# A minibinder against a charged surface of an RNA binding protein

How does a small helical protein recognize a surface that carries both signs of charge? The target, an RNA binding protein from Cystobacterineae, offers a cluster of arginines, a helix mixing basic and acidic side chains, and a few leucines on neighboring strands. Water already solvates the charged groups well, so a binder must compensate for the water it displaces.

Target sequence: MPLNGKQRRALRAKGHHLEPVVIVGQSGVTEGLLSAVEQALKDHELIKVKINEGPETRHEAADRLAEGTSSELAQLLGRTALLFKARKKDSAFDDITGHSTQSPREPKPAARRPAARKSGARKSAPRRKSPTR

Starting minibinder, 93 residues: PSEEFLEAQAAYLAELVRDEMEDLGDPAELAEAIYFILFQAFERLRRRRGLSKEEAYEVVRRVFSLIRERVPIDPSIASAAMEQLRRYVRRLQ

Structure prediction before any mutation:
Amino acid sequence: MPLNGKQRRALRAKGHHLEPVVIVGQSGVTEGLLSAVEQALKDHELIKVKINEGPETRHEAADRLAEGTSSELAQLLGRTALLFKARKKDSAFDDITGHSTQSPREPKPAARRPAARKSGARKSAPRRKSPTR
Amino acid sequence: PSEEFLEAQAAYLAELVRDEMEDLGDPAELAEAIYFILFQAFERLRRRRGLSKEEAYEVVRRVFSLIRERVPIDPSIASAAMEQLRRYVRRLQ
Repeated sequence: MPLNGKQRRALRAKGHHLEPVVIVGQSGVTEGLLSAVEQALKDHELIKVKINEGPETRHEAADRLAEGTSSELAQLLGRTALLFKARKKDSAFDDITGHSTQSPREPKPAARRPAARKSGARKSAPRRKSPTR
Repeated sequence: PSEEFLEAQAAYLAELVRDEMEDLGDPAELAEAIYFILFQAFERLRRRRGLSKEEAYEVVRRVFSLIRERVPIDPSIASAAMEQLRRYVRRLQ
């Protein structure tokens, strides 16, 4: 789903304060890395990936990240790629995509950082802090 | 691809170029950003329309000419972006 300019600007604004959740290391864009990025996109829909040194240019790596996860690249700023993939249901970004099978938006926050209480004490299933519905 | 397709692609990609021009002041950074827009357009044509690298490159050249009618890109920046794409395409197997 290609983003238009308005959508890209809106996503860039929402992503401005995000911290990278995945880092591309010396091995580059591997299948294991793509699996991690895919999971992060399911969890957050909008994420940053830091592209460190690797065998490919930042352009090639960013394109492989987007292609390999079927996501959209909203921004490549330096070595940081902002990737977006809306969930098919319960997307927190319907106001940007206009993509609503049902419209009424759940107020799920899209951008998150590691929450405070889980600072290294994630011994229990850290799964839902608030399974609201 | 039809003339209507080329115009639609040019209109869409021109908006992406405008956004980068608003965000980037450095000419070298802007040239790379424009190159990346063209790079992705080229790869999409190959992946989604099955075009050869030569066919996709020519479509991107034509689309970029239309983009330049919509957006006042500095000629040296435009030339740098297209030359970088040309080098990539020549290395591509």

All structures and binding effects described here are computed, not measured. Each design is made from the running best, initially this starting sequence.

## The helix bearing target Arg58, His59 and Asp63

The first design carries E32T. In the binder's second helix, Glu32 forms a salt bridge with target Arg58 and rests against target His59. The bottom line is far poorer predicted binding. No reliable pose emerges, plausibly because threonine has no charge to offer the arginine and its branched side chain suits a helix poorly.

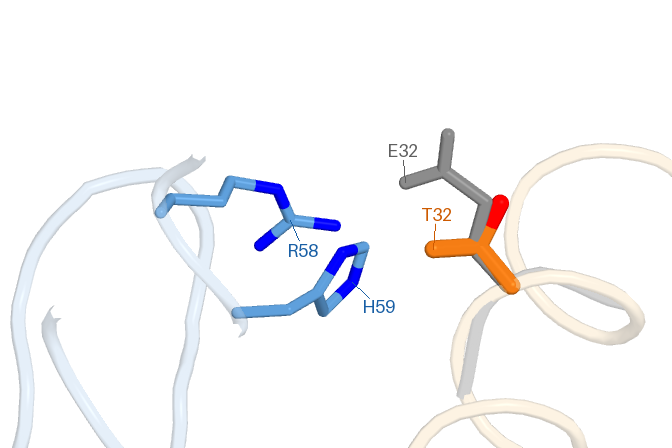
E32T, laid onto the earlier pose beside target Arg58 and His59, with the old side chain gray, the new one orange and target residues blue. In every panel, a dashed line is a polar contact in that particular model; a bond that most other predictions lack is treated as absent in the text.

Y35L, one turn along, replaces a tyrosine that also lies against target His59. With this mutation on the binder, predicted binding is far down against the running best. The complex becomes uncertain, which suggests that leucine cannot replace a flat aromatic ring beside the histidine.

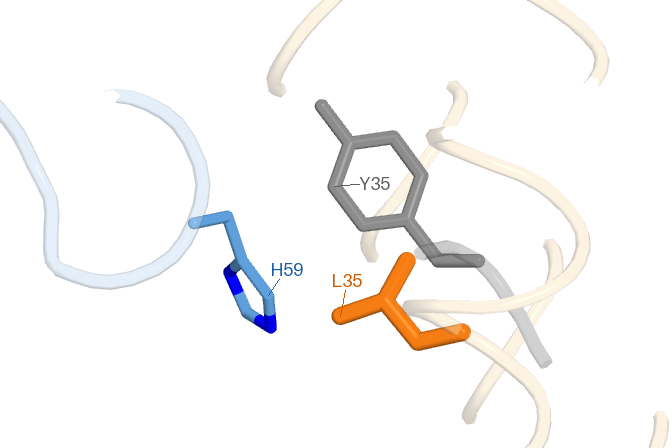
Y35L next to target His59.

The next design pairs F39A with Q84T. Binder Phe39 leans on target Asp63, while Gln84, in the binder's fourth helix, grazes target His59. If tested, this design should come out far behind the running best. It has no dependable pose. Losing the large ring is a likely cause, though the two mutations cannot be separated.

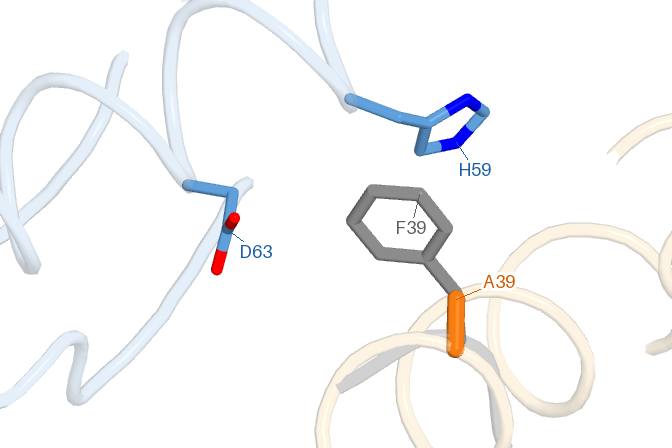
F39A, laid onto the earlier pose, with target His59 and Asp63.

L16I and R47M alter a leucine that touches target Arg8 and an arginine that forms salt bridges with target Asp63 and Glu67. Set against the running best, the variant is predicted to bind far more weakly. Its placement is unresolved. Methionine cannot pair with the acids, and isoleucine may fit the first helix less well; either could contribute.

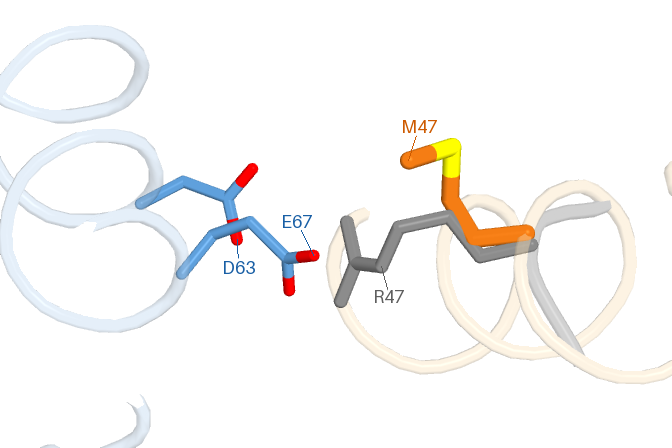
R47M, laid onto the earlier pose, with target Asp63 and Glu67.

Q84L changes only the binder glutamine that skims target His59. As modelled, it is a loss for binding. Leu84 finds no lasting partner and the binder shifts, although its Gln40 gains a hydrogen bond to target Asp63. These contacts do not readily explain the loss.

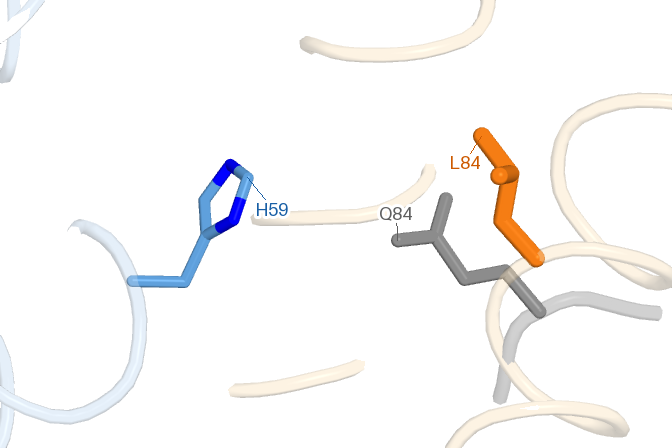
Q84L near target His59.

E32D shortens the binder glutamate that pairs with target Arg58 and lies against His59. The net result is improved predicted binding, and this design becomes the running best. Asp32 keeps the salt bridge and hydrogen bonds to the histidine, while binder Gln40 bonds to target Asp63. Taken with the threonine result, this suggests that the position needs a carboxylate and that the shorter one is better placed.

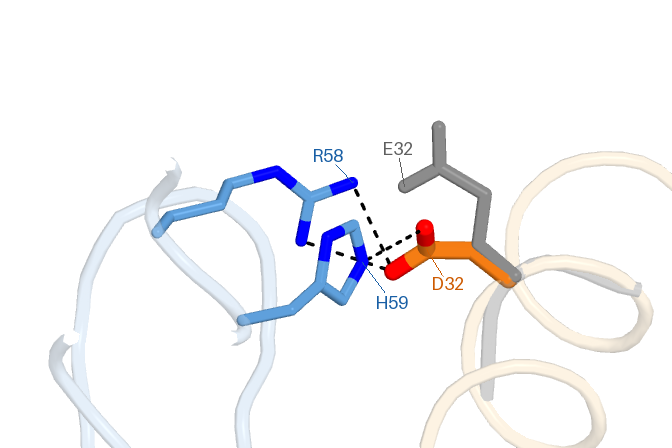
E32D with target Arg58 and His59, the old binder laid onto the new pose.

## Target Arg9 and the margins of the site

With Asp32 carried forward, D19N and F39M come together. Binder Asp19 touches target Gly5 and pairs with Arg9; binder Phe39 covers target His59, Glu60 and Asp63. These mutations send predicted binding far below that of the running best. No trustworthy pose remains, and the lost charge, the lost ring or both could be responsible.

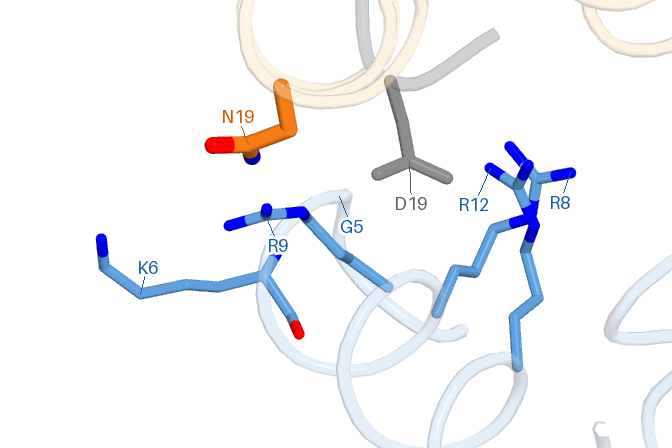
D19N among target Gly5, Lys6, Arg8, Arg9 and Arg12.

E22A and E43W replace two binder glutamates, the first paired with target Arg9, the second just reaching target Asp63. In a test, this design would be expected to trail the running best by a wide margin. Its binding mode is unclear. Alanine gives up a salt bridge, and tryptophan may crowd the interface, but neither effect is isolated.

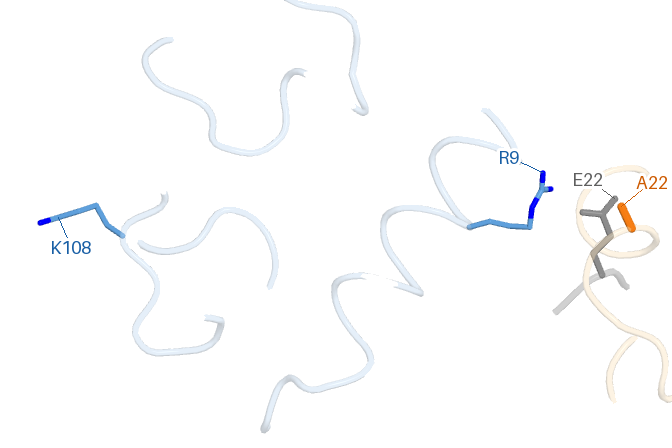
E22A with target Arg9 and Lys108.

L24D puts an acid in a binder loop, where leucine brushes target Leu77. Compared with the running best, the variant binds more weakly in the prediction. Asp24 makes no steady contact, the pose moves, and binder Asp23 loses its salt bridge to target Arg12. The leucine may therefore help position its neighbors despite having little contact of its own.

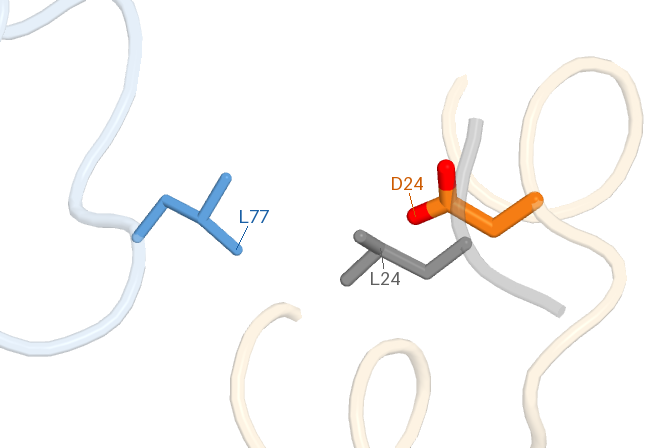
L24D near target Leu77.

## The target's leucine patch and adjoining charges

F36I changes the binder phenylalanine that nestles among target His59, Ala62, Leu73 and Leu76. On the computed evidence, it is a large loss for binding. The binder cannot be placed with confidence. Hydrophobicity alone seems insufficient, since the shorter, branched isoleucine probably cannot span the target's helix and strand as the ring does.

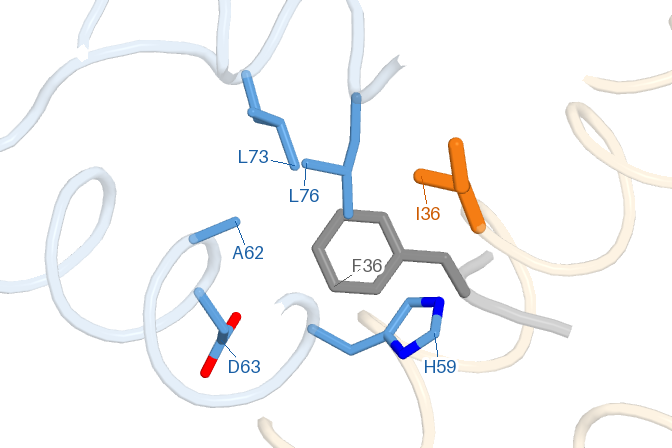
F36I amid target His59, Ala62, Asp63, Leu73 and Leu76.

E20D shortens a binder acid paired with target Arg12, and its companion Q40E puts a charge in place of the amide bonded to target Asp63. The upshot is much poorer predicted binding. No convincing pose is found. Repulsion between binder Glu40 and that aspartate is a reasonable explanation, though reduced reach at position 20 may also matter.

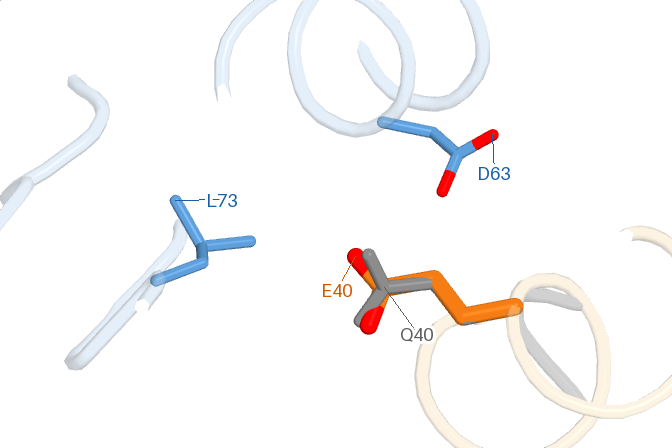
Q40E, laid onto the earlier pose, with target Asp63 and Leu73.

D32G removes the binder side chain that engages target Arg58 and His59. With glycine here, predicted binding drops far below the running best. As with threonine, the complex is ill defined, reinforcing the case for a carboxylate. Glycine may also loosen the helix.

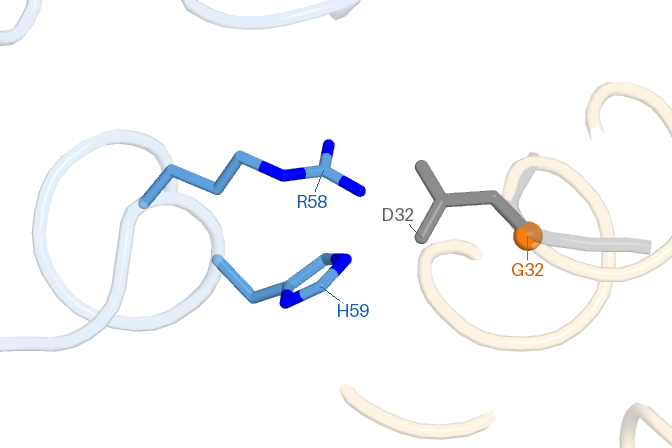
D32G, laid onto the earlier pose, with target Arg58 and His59.

E29Q neutralizes a binder glutamate at the fringe of target Leu77, while F36Y adds a hydroxyl to the ring seated on target His59, Ala62, Leu73 and Leu76. If tested, the pair should come out behind the running best. Gln29 settles against Leu77, and Tyr36 hydrogen bonds to the backbone of target Asp63 but leaves Leu76. The new bond may not repay the lost packing, although the effect of E29Q is unknown.

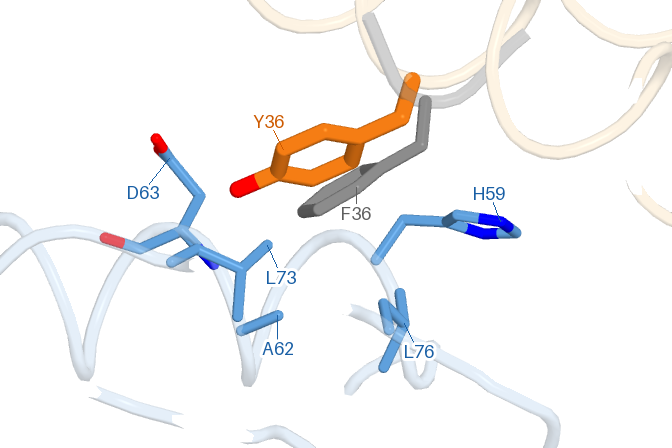
F36Y with target His59, Ala62, Asp63, Leu73 and Leu76.

## Around target Glu60, Asp63 and Glu67

E43Q converts the binder glutamate that just reaches target Asp63 into an amide of similar size. Against the running best, this variant is predicted to bind far more tightly, and it takes over that role. Gln43 now lies against the aspartate, and binder Tyr88 gains a hydrogen bond to target Glu60. Removing a negative charge probably lets the binder settle onto this acidic surface.

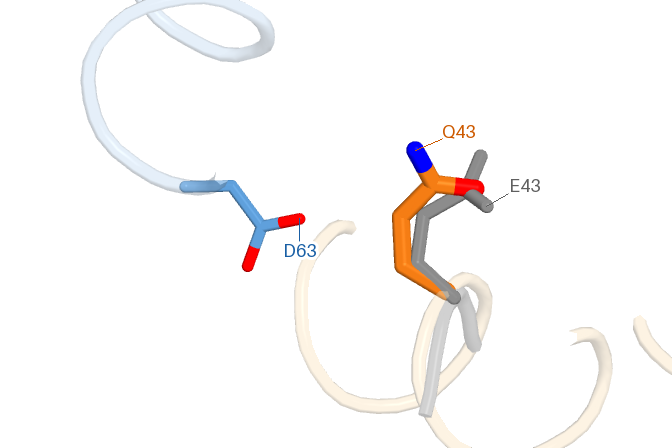
E43Q beside target Asp63.

On a binder now carrying Asp32 and Gln43, F39W enlarges the ring over target His59, Glu60 and Asp63, and Q84H replaces the glutamine grazing His59. By prediction, the pair is a loss for binding. Trp39 keeps the acids but leaves the histidine, which binder His84 only skims. The pose shifts: binder Asp23 bonds to target Gln75, but binder Gln43 and Arg47 disengage from target Asp63 and Glu67, respectively. The larger ring may displace the helix, though Q84H could share the blame.

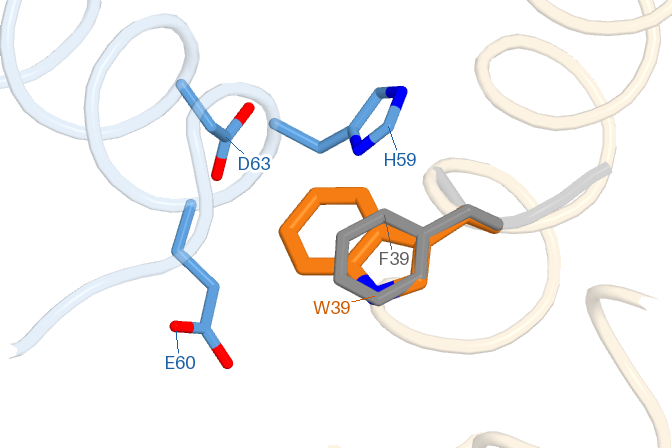
F39W with target His59, Glu60 and Asp63, the old binder laid onto the new pose.

E20Y and F36Y put tyrosines in place of the binder glutamate paired with target Arg12 and the phenylalanine on the leucine patch. The bottom line is poorer predicted binding. Tyr20 rests on Arg12 and bonds to the backbone of target Ala74, and binder Tyr12 bonds to that of target Leu3. Tyr36 again trades target Leu76 for Asp63, which loses its bond to binder Gln40. The repetition casts suspicion on the hydroxyl, but the missing salt bridge is another candidate.

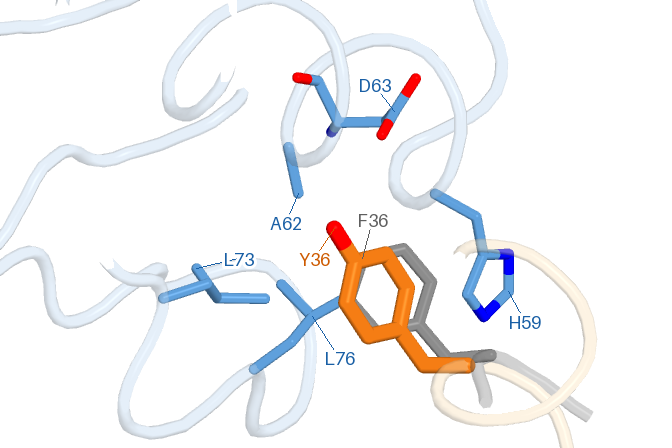
F36Y surrounded by target His59, Ala62, Asp63, Leu73 and Leu76.

Q43N shortens the binder amide lying against target Asp63. With this mutation, predicted binding is down relative to the running best. Asn43 scarcely reaches the aspartate, and binder Tyr88 loses its bond to target Glu60. New links from binder Tyr12 and Glu20 to target Leu3 and Arg8, respectively, do not make up the difference. Length appears to matter here along with neutrality.

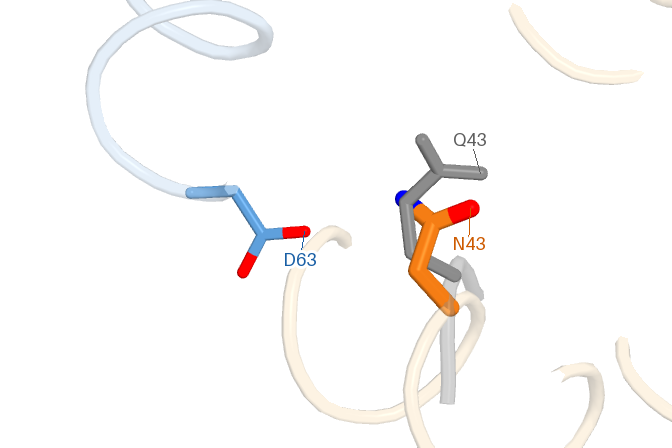
Q43N beside target Asp63.

D23E lengthens the binder acid that touches target Arg9 and pairs with Arg12, while Q40R replaces the glutamine bonded to target Asp63. If tested, this design should come out ahead, and it becomes the running best. Glu23 keeps the salt bridge and lies along Arg12. Arg40 forms salt bridges with target Asp63 and Glu67 and rests on Leu73. Binder Glu22 lets go of target Arg9, and binder Gln43 of Asp63. Charge complementarity at position 40 would fit both this result and the Q40E design, but neither isolates it.

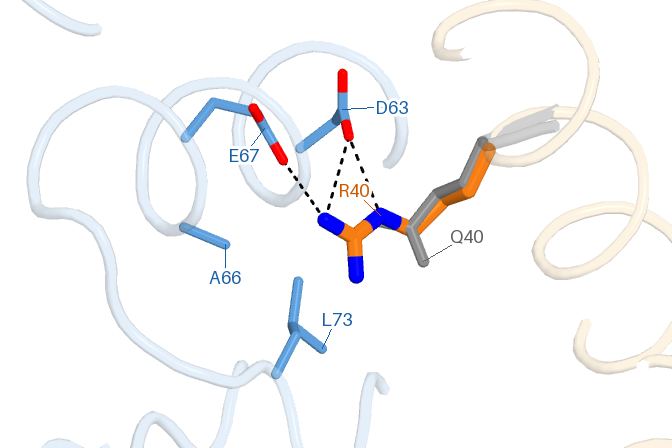
Q40R with target Asp63, Ala66, Glu67 and Leu73.

## The helix bearing target Arg8 and Arg9

D19S replaces a binder aspartate that now forms salt bridges with target Arg8 and Arg9. The variant and the running best are predicted to bind about equally, and the mutation is not kept. Ser19 sits against target Gly5 and hydrogen bonds to its backbone and to Arg9. Binder Tyr12, Leu16 and Gln43 gain packing contacts, while binder Glu29 leaves target Leu77. The new contacts plausibly offset the lost charge.

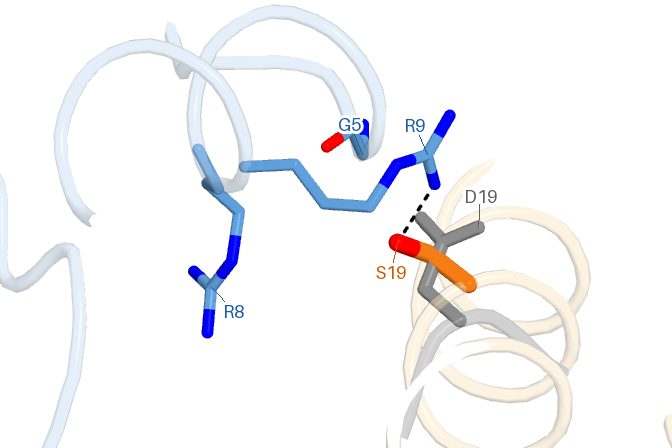
D19S with target Gly5, Arg8 and Arg9.

## What the target asks of a binder

The best design overall carries D23E, E32D, Q40R and E43Q. It is predicted to bind far better than the start, with a confidently modelled interface.

Final sequence: PSEEFLEAQAAYLAELVRDEMEELGDPAELADAIYFILFRAFQRLRRRRGLSKEEAYEVVRRVFSLIRERVPIDPSIASAAMEQLRRYVRRLQ

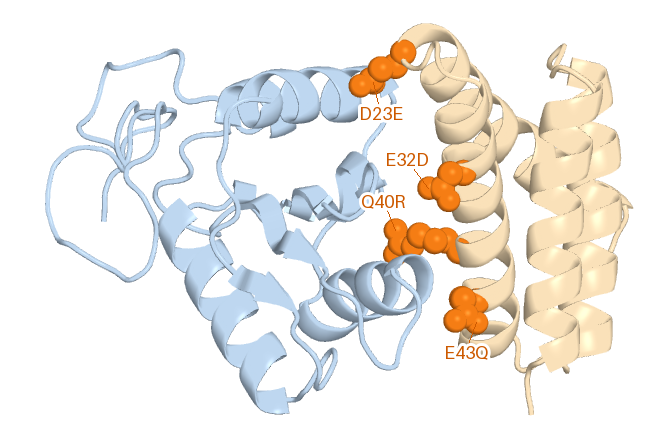
The whole final complex, with the target pale blue, the binder pale orange and side chains that differ from the start as orange spheres.

The predictions favor an interface carried by the binder's second helix. Position 32 calls for an acid, preferably aspartate, to meet target Arg58 and His59. Binder Tyr35, Phe36 and Phe39 gather around that histidine, with Phe36 also reaching target Leu73 and Leu76. The aliphatic replacements tried at 35 and 36 are very costly. Tyrosine at 36 and changes at 39 also look unfavorable, though that evidence comes from paired mutations.

Opposite target Asp63 and Glu67, the predictions favor glutamine at binder position 43 and, less directly, arginines at 40 and 47. Binder Arg48 also pairs with Glu67, and binder Tyr88 bonds to target Glu60. On the binder's first helix, glutamates at 20 and 23 meet target Arg12, while position 19 accepts aspartate or serine. The changes to avoid are those that put acids against the target's acidic patch, strip the charge from position 32 or reshape the aromatic cluster. Binder Leu24 and Gln84 are also best kept, however lightly they touch the target.